Side-chain swaps in a minibinder against a PNPLA domain-containing protein

The target was a PNPLA domain-containing protein from the Telluria group, possibly one domain of it: MGTKRISLGLQGGGAFGAFGWGVLDRLLAEERLEIAAISGTSAGSVNAAVLADGYARGGGQQGARAALERFWHGLSATAAMISPVRLTPVDWAMGGTSLATSPGYQLMQLFAGLLAPPASPLSMNPLIPVLASLIDFERVRACEEIDLFIPATNIRSGKGRIFRRAELDARMIAASACLPYVFAPVVIDGEAYWDGSFVGNPSLSPLVKDGPADIVIVQNNPVARPGLPMTMSDVQSRTSEIAFNVAFVREVASIRHLGGLPDAEDNDRVHAAAVRLHLISGNETLQQLDLSSKFNTELPFLLRLRALGVETAERWLARNLDRIGRMSTMDPVPVHEAELLTGTGD

The starting design was a 94-residue minibinder: SEPEVREAIGYVRFMKMMLARPLPGVDEETMYIFVKLLNDYVDLIAPEIKKEYYDELKRLLNELKNAKPEERDEVARRIIEVLSKVEKDLLSQL

Computed backbone of the complex, before any changes:
């Protein structure tokens, strides 16, 4: 029985990365799938690194599943000790998802509004030691079975930089997950970086060029929301969600447009024409959660998101596993939207 | 350099915030992770601080690791005192 080799594109989303954990857990349990390349942005970069760490530890894809479980439990335990943003007993009585009434969240919103100067109020990024304590980057670098592509945004140039598996350490993952209104920039080789989602969420171009042609995208970033943001922190969070979705939609449209050109001699067009795009999305449920929920690291909430991810992936595989290798299963970009994106629409 | 000193001050202040929380109610497994992170942050600032402070912080963190729950807040207070001296020393370099 042959296996189907796939590329993964993993979106960010703070705590909504636990939905991605659930999707990955189900995909890694599928013996007919082999994950060979991953492009992960922000929280998706964390999941990508953890996956490679666990794969290289031993047991392949089952080792990766174990590592994801250990990581998310460890992250929640760590956040319980160091995060100022916690659920109150009232928040727990109201369902344990929203931080809107949490004093720690309200203080974070106040400090973000007052302290959004060029420098973070902490002048540091606490994620680097946290990631280094939870992920063995020596094993990540040694995991030759899986190509990794981790984008971050160069602050001065505004361009994306893709960090590859062999060079990864906690700094590159922290850079990819560095929201500018939360953390100090991460400096790597004399250049300062912010979150990679500004340049790709996820970055698909390295997978088109270097990965298996079936690209399975795990979408954690809400597309639509029914309510209006009511605080400055909520406005910042919603603004990021919109920008990161536009980046994603435009990259997908670009890949499809390039692959449809009949007369190019360009190698990139040949690669884009061969690609099959697949989407596993949590948007139906995730868009109903409060904007503050992306900062909620309480284990019961993370486990609910994981369960949603497992269920979503299960349904997707039931419909689409046989189609991998044969056709794209992601809905085509509507003609009107594609025309608007390319500037040819009326 | 000035950017490295400023970053070290950031870590010092973050550690002081971490240690200012009640510790007696923390289970042993979580306490292990907590002390490990503090050790990691101390190691990150090591190039910017005097060896005597580094050595004292490492000793006190080991004491915190082995402390009974009711003793933890007192050991943490002593660590905060050393961190405050470190912070003052780092600020004097700016």
């Amino acid at each position: 029985m042959g296996t189907k080799r796939i590329s993964l594109g993993l979106q960010g989303g703070g705590a909504f990365g636990a939905f991605g954990w659930g999707v990955l857990d189900r995909l890694l349990a599928e013996e007919r799938l082999e994950i060979a390349a991953i492009s992960g942005t922000s929280a998706g970069s964390v999941n990508a690194a953890v996956l490679a760490d666990g794969y290289a530890r031993g047991g392949g894809q089952q080792g990766a599943r174990a590592a994801l479980e250990r990581f998310w439990h460890g992250l929640s335990a760590t956040a319980a000790m160091i995060s100022p943003v916690r659920l109150t007993p009232v928040d727990w009585a109201m369902g344990g998802t929203s931080l809107a009434t949490s004093p720690g969240y309200q203080l974070m919103q106040l400090f973000a509004g007052l302290l959004a100067p060029p420098a973070s109020p902490l002048s540091m990024n606490p994620l680097i030691p946290v990631l280094a304590s939870l992920i063995d980057f020596e094993r990540v670098r040694a995991c030759e079975e899986i190509d990794l592509f981790i984008p971050a945004t160069n602050i001065r140039s505004g361009k994306g930089r893709i960090f590859r598996r062999a060079e990864l350490d906690a700094r590159m993952i922290a850079a990819s997950a560095c929201l500018p209104y939360v953390f100090a920039p991460v400096v790597i080789d004399g250049e300062a970086y912010w979150d990679g989602s500004f340049v790709g969420n996820p970055s698909l171009s390295p997978l088109v060029k270097d990965g298996p042609a079936d690209i399975v995208i795990v979408q954690n970033n809400p597309v639509a929301r029914p309510g209006l943001p009511m605080t400055m922190s909520d406005v910042q969070s919603r603004t990021s969600e919109i920008a990161f979705n536009v980046a994603f939609v435009r990259e997908v449209a670009s890949i499809r447009h390039l692959g449809g050109l009949p007369d190019a001699e360009d190698n990139d067009r040949v690669h884009a024409a061969a690609v099959r795009l697949h989407l596993i999305s949590g948007n139906e449920t995730l868009q109903q959660l409060d904007l503050s929920s992306k900062f909620n690291t309480e284990l019961p909430f993370l486990l609910r998101l994981r369960a949603l991810g497992v269920e979503t992936a299960e349904r997707w595989l039931a419909r689409n596993l046989d189609r991998i290798g044969r056709m794209s299963t992601m809905d085509p970009v509507p003609v009107h939207e594609a025309e608007l994106l390319t500037g040819t629409g009326d | 350099s000035e950017p490295e000193v400023r970053e070290a001050i950031g870590y010092v202040r973050f550690m002081k915030m971490m240690l200012a929380r009640p510790l007696p109610g923390v289970d042993e497994e979580t306490m292990y992770i907590f002390v490990k992170l503090l050790n990691d942050y101390v190691d990150l600032i090591a190039p910017e601080i005097k060896k005597e402070y580094y050595d004292e912080l490492k000793r006190l963190l080991n004491e915190l690791k082995n402390a009974k729950p009711e003793e933890r807040d007192e050991v943490a207070r002593r660590i905060i005192e050393v961190l405050s001296k470190v912070e003052k020393d780092l600020l004097s370099q700016l």

Every structure and binding outcome here was predicted by computer, not measured.

1. The first mutant changed binder tyrosine 41 to serine. From helix 2, the tyrosine had hydrogen-bonded to the backbone of target Pro126 and leaned on Pro129. The modelled interaction held steady, and the starting design remained the current lead. Serine only grazed Pro129, but binder Tyr11 now reached that proline, perhaps offsetting the hydrogen bonds lost here and elsewhere.

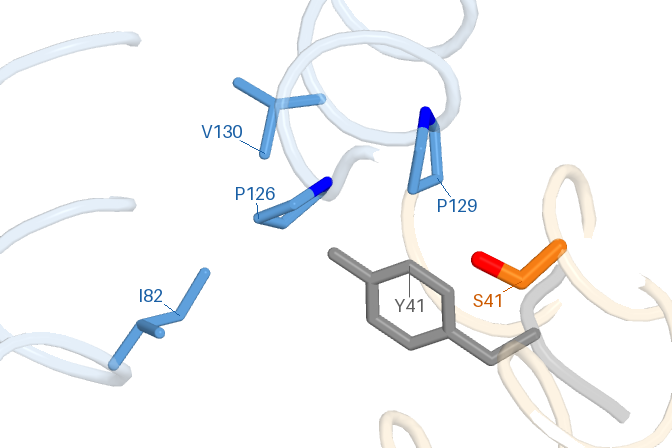
Tyrosine 41 to serine near target Pro126 and Pro129, with the old side chain gray, the new one orange and target residues blue. In every panel, a dashed line is a polar contact in that particular model; the text goes by what most predictions agree on, which may be fewer bonds.

2. Next came aspartate 40 to alanine, where helix 2 brushed target Pro129. This mutant scored about level with the current lead and was set aside. Alanine settled against Pro129, as did binder Tyr11, and binder Lys36 hydrogen-bonded to the backbone of target Ser133, yet these contacts brought no evident benefit.

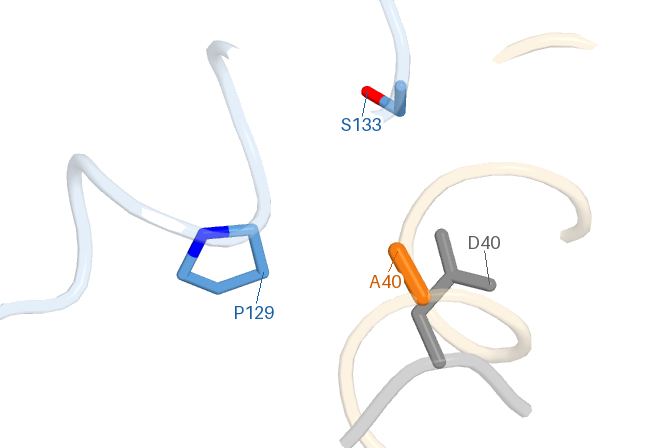
Aspartate 40 to alanine, with target Pro129 and Ser133.

3. In the binder's loop, the swap was arginine 21 to alanine. The arginine had hydrogen-bonded to the backbone of target Ala80, Met81 and Ser83, resting on Met81 near the similarly charged Arg86. The result was a predicted loss. The mutant could not be placed reliably, suggesting that those hydrogen bonds outweighed any charge repulsion.

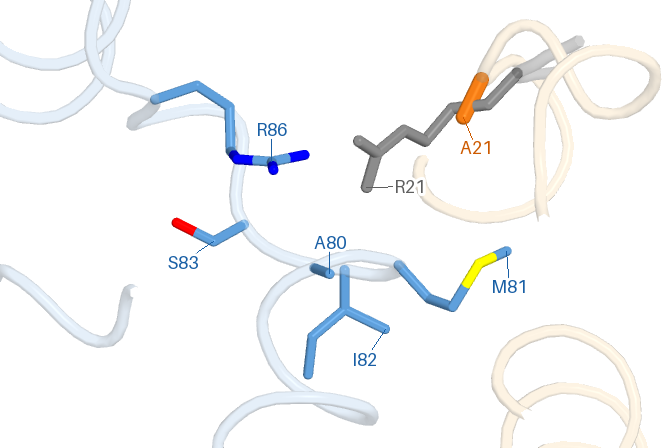
Arginine 21 to alanine, with target Ala80, Met81, Ser83 and Arg86.

4. Back on helix 2, leucine 44 to phenylalanine replaced a side chain that lay against target Pro129. The modelled interaction got weaker. No dependable binding arrangement emerged, possibly because a rigid ring needed more room than this spot offered.

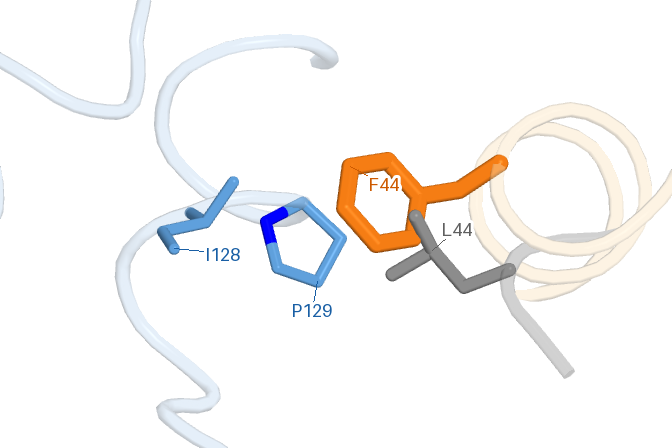
Leucine 44 to phenylalanine, with target Ile128 and Pro129.

5. On helix 1, glycine 10 to valine added a side chain where the binder skimmed target Leu122 and Met124. It scored below the current lead. Its placement was uncertain, but a branched side chain may have kept the helix from approaching this target loop closely.

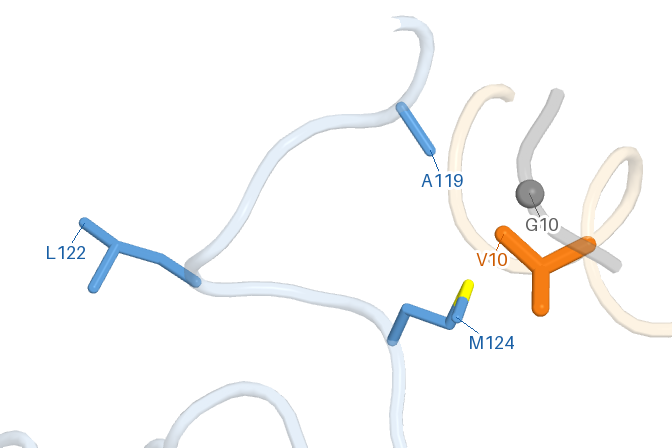
Glycine 10 to valine, with target Ala119, Leu122 and Met124.

6. This mutant combined tyrosine 41 to serine with leucine 44 to valine. Both old residues had touched target Pro129, and the tyrosine had bonded to the Pro126 backbone. The pair gave a predicted gain and became the current lead. Ser41 hardly reached Pro129 and Val44 made no lasting contact, but binder Tyr11 and Phe14 now met that proline, and binder Met17 met target Ile82. Tyr11 lost its hydrogen bond to target Asn125. Smaller side chains may have let the binder settle differently. Since serine alone had changed little, valine appeared to matter, at least alongside it.

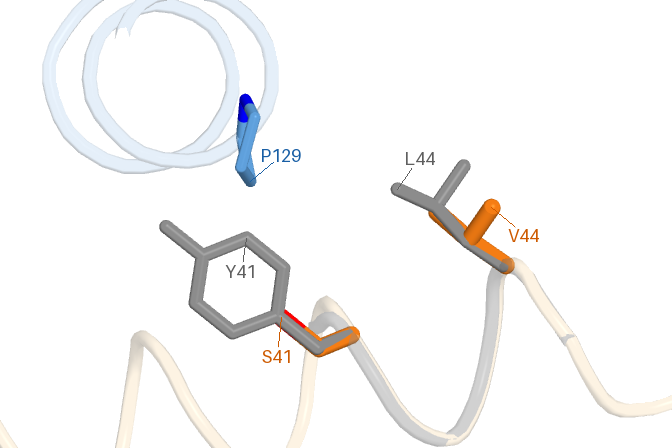
Tyrosine 41 to serine and leucine 44 to valine near target Pro129, with the old binder laid onto the new pose.

7. On that background came lysine 36 to histidine. The lysine, in helix 2, had hydrogen-bonded to the backbone of target Ser133. The modelled interface deteriorated. There was no trustworthy structure to inspect, though the shorter histidine plausibly could not span the same distance.

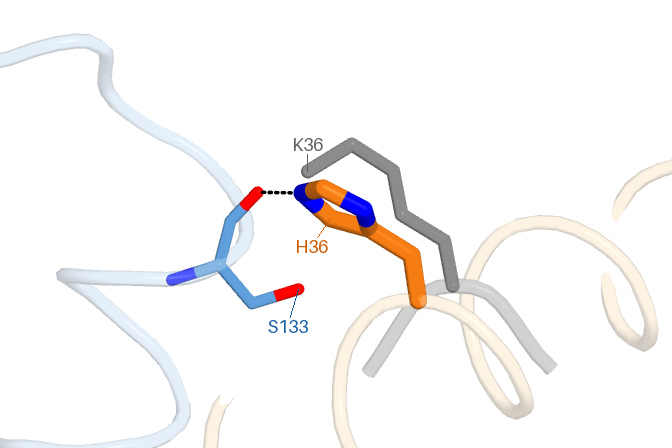
Lysine 36 to histidine, with target Ser133.

8. Earlier along helix 2, threonine 30 to isoleucine altered a residue nestled against target Ala77 and Met81. The swap was expected to hurt binding. Isoleucine kept Ala77 but lost Met81, and binder Asp40 lost a hydrogen bond to target Ser133. The extra bulk may have nudged the helix out of position.

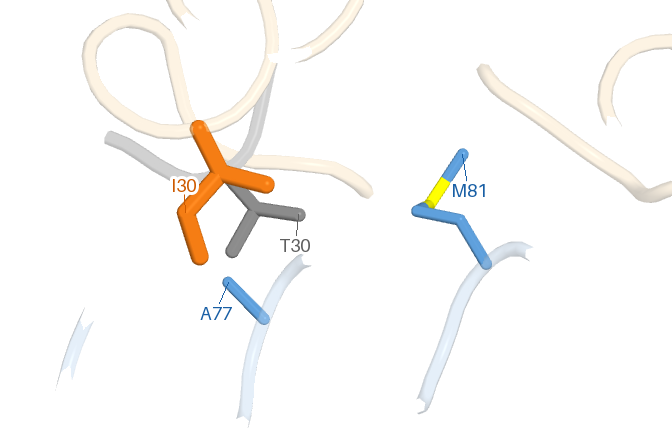
Threonine 30 to isoleucine, with target Ala77 and Met81.

9. Serine 41 to leucine followed, at a position only just in touch with target Pro129. The predicted loss was large, and the binder found no well-defined placement. Size alone could not explain it, since tyrosine had been tolerated earlier. Perhaps the position preferred a hydroxyl group, or disliked leucine's branched shape.

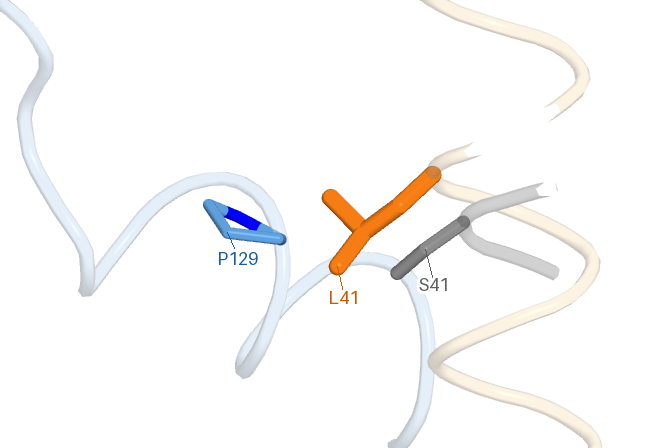
Serine 41 to leucine, with target Pro129.

10. Threonine 30 to tryptophan revisited the contact with target Ala77 and Met81. This mutant scored below the current lead. Its position on the target was unresolved, but the broad, stiff ring probably crowded the target helix.

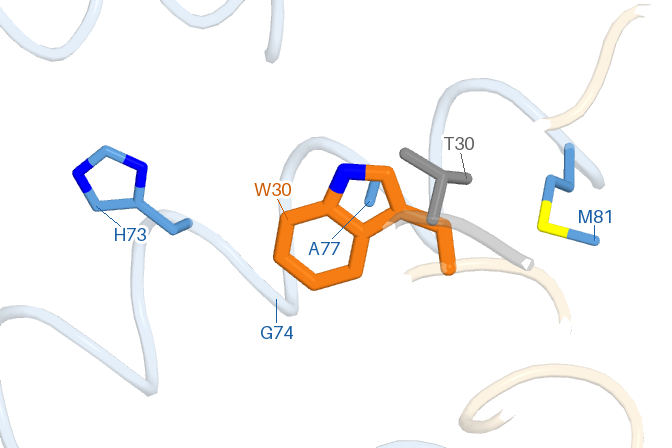
Threonine 30 to tryptophan, with target His73, Gly74, Ala77 and Met81.

11. In helix 1, tyrosine 11 to methionine replaced a ring lying across target Met124 and Pro129. The modelled interaction became much weaker. No convincing complex formed in the prediction, which suggested that a flexible hydrophobic chain could not stand in for the flat ring and its hydroxyl.

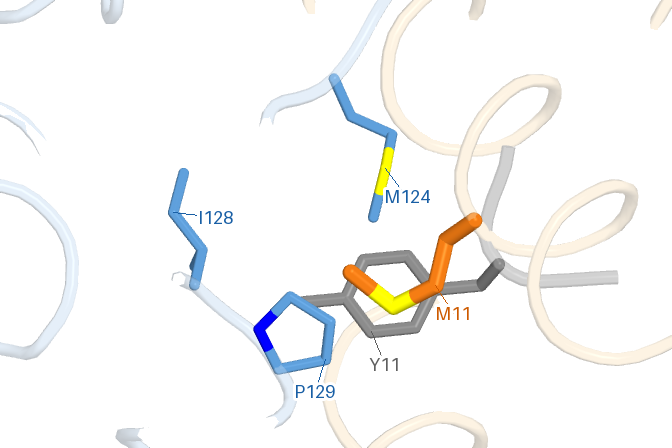
Tyrosine 11 to methionine, with target Met124, Ile128 and Pro129.

12. Aspartate 40 to alanine returned, now alongside Ser41 and Val44. Here the aspartate had been hydrogen-bonding to target Ser133. The modelled interface improved greatly, making this the current lead. Alanine tucked against target Pro129, Ala132 and Ser133. Binder Tyr11 regained its bond to the target's Asn125 backbone, and binder Lys36 and Leu37 met target Ser133 and Ile82 respectively, while binder Phe14 and Met17 gave up their recent contacts. A small, uncharged side chain likely allowed a closer fit. The same swap had been neutral before, so its value apparently depended on the changes at 41 and 44.

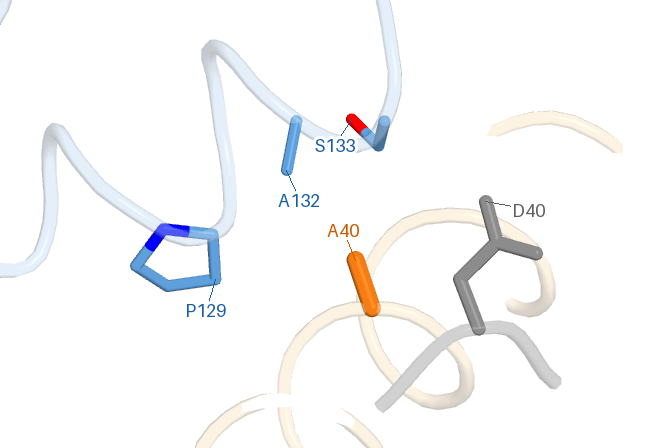
Aspartate 40 to alanine, with target Pro129, Ala132 and Ser133.

13. Glycine 10 to valine was also repeated, with the glycine still lightly touching target Leu122 and Met124. It scored far below the current lead. Valine made contact with Met124, but binder Phe14 came off target Pro126, consistent with the new side chain acting as a wedge.

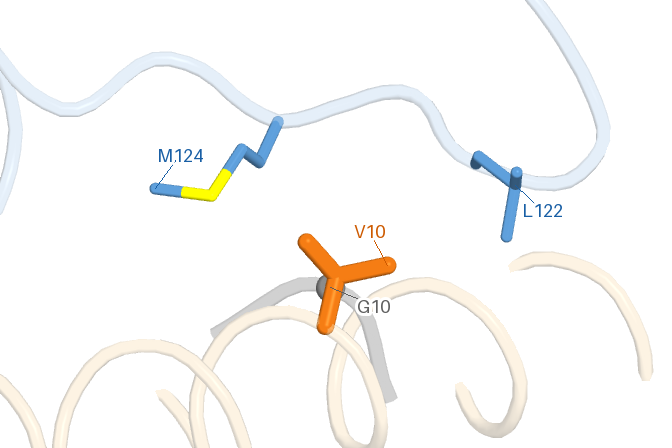
Glycine 10 to valine, with target Leu122 and Met124.

14. Isoleucine 33 to phenylalanine changed a helix 2 residue that scarcely reached target Gly74, Ala77 and Thr78. A large predicted gain made this mutant the current lead. The ring lay against target Gly74, Ala77 and Leu134, although binder Leu37 lost target Ile82. Glycine leaves a shallow hollow on a helix, and the ring probably filled it while bridging to the hydrophobic Leu134.

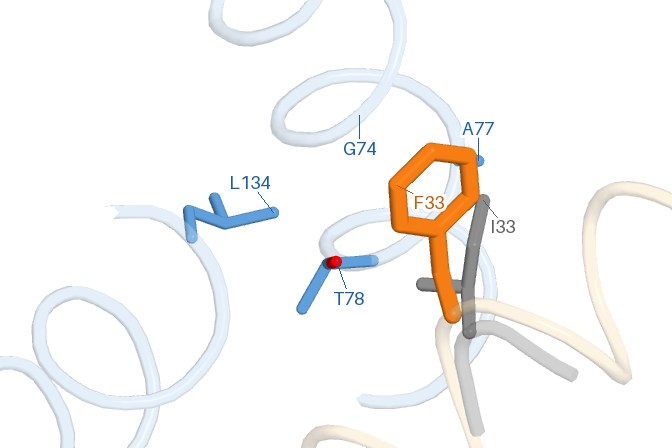
Isoleucine 33 to phenylalanine, with target Gly74, Ala77, Thr78 and Leu134.

15. Then came threonine 30 to methionine, where the threonine now rested on target Met81. Predicted binding was essentially unchanged, so threonine stayed. Methionine kept Met81 and added target Ala80. Its flexibility may have accommodated bulk that isoleucine and tryptophan could not, though those were tested on an earlier lead.

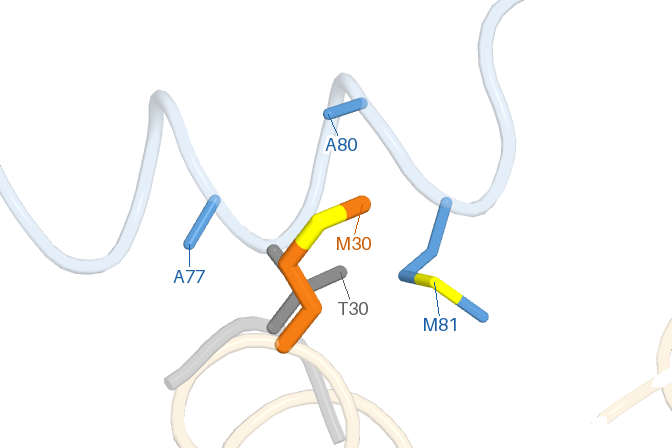
Threonine 30 to methionine, with target Ala77, Ala80 and Met81.

16. Leucine 37 to glutamate altered the middle of helix 2, where leucine covered target Pro129 and Val130. The modelled interface deteriorated sharply. Glutamate retained both neighbours and even added target Thr78, so the likely cost was burying a charge against a nonpolar surface.

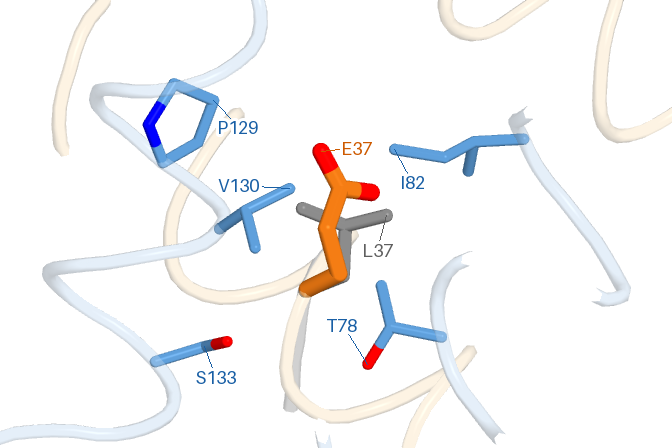
Leucine 37 to glutamate, with target Thr78, Pro129 and Val130.

17. This mutant paired glutamate 7 to phenylalanine with phenylalanine 33 to tyrosine. Glu7, on helix 1, had touched target Met124, while Phe33 had covered target Gly74, Ala77 and Leu134. Together the swaps were expected to hurt, and neither was kept. Phe7 left Met124 for target Ser123 and Val187, Tyr33 held the same partners, and binder Leu37 gained target Thr78. Either leaving Met124 or burying a hydroxyl could have been responsible, but neither swap was tested alone.

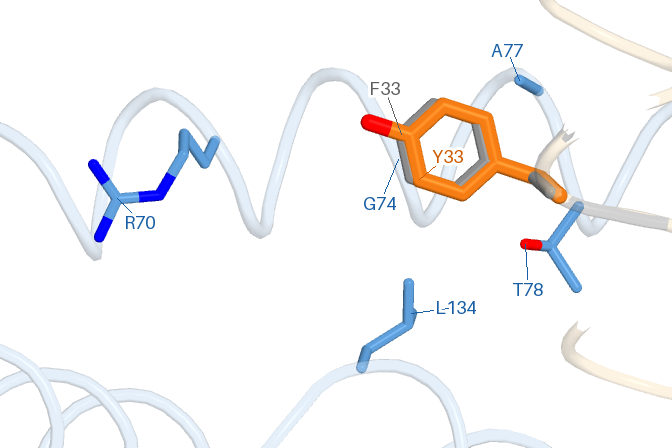
Phenylalanine 33 to tyrosine, with target Gly74, Ala77 and Leu134.

The best design overall was mutant 14, which carried Phe33, Ala40, Ser41 and Val44 and scored far above the start, with a confidently predicted interface: SEPEVREAIGYVRFMKMMLARPLPGVDEETMYFFVKLLNASVDVIAPEIKKEYYDELKRLLNELKNAKPEERDEVARRIIEVLSKVEKDLLSQL

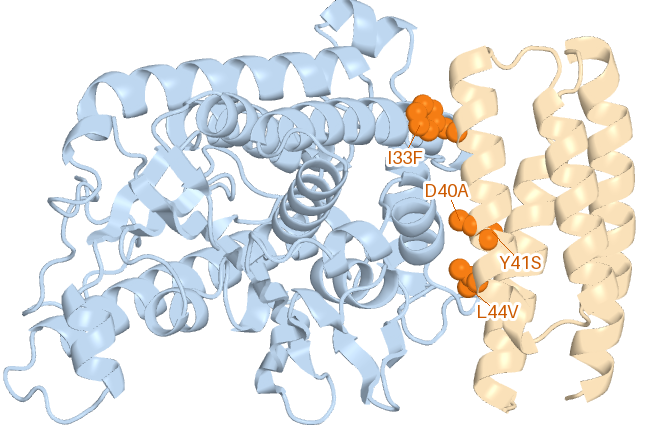
The final complex, with the target pale blue, the binder pale orange and side chains that differ from the start as orange spheres.

So what did this target want? The predictions favored a largely hydrophobic face, secured by hydrogen bonds to the target's backbone. On the binder's helix 2, that meant phenylalanine at 33 against target Gly74, Ala77 and Leu134, nonpolar leucine at 37 over Pro129 and Val130, and small alanine at 40, accompanied by serine at 41 and valine at 44. On helix 1, it meant glycine at 10 and tyrosine at 11 beside target Met124. The backbone bonds ran from binder Tyr11 to target Asn125, Arg21 to Ala80 and Met81, and Lys36 to Ser133. Binder Phe14, Met18, Val26 and Phe34 covered the target's Met81 and Ile82 patch, though they were never varied.

The predictions disfavored a negative charge at 37, leucine at 41, added bulk at 10 or 44, stiff bulk at 30, and the replacements tried for Tyr11, Arg21 and Lys36. Extra contacts alone did not ensure a predicted gain, and a neutral swap could be worth retesting once its neighbours had changed.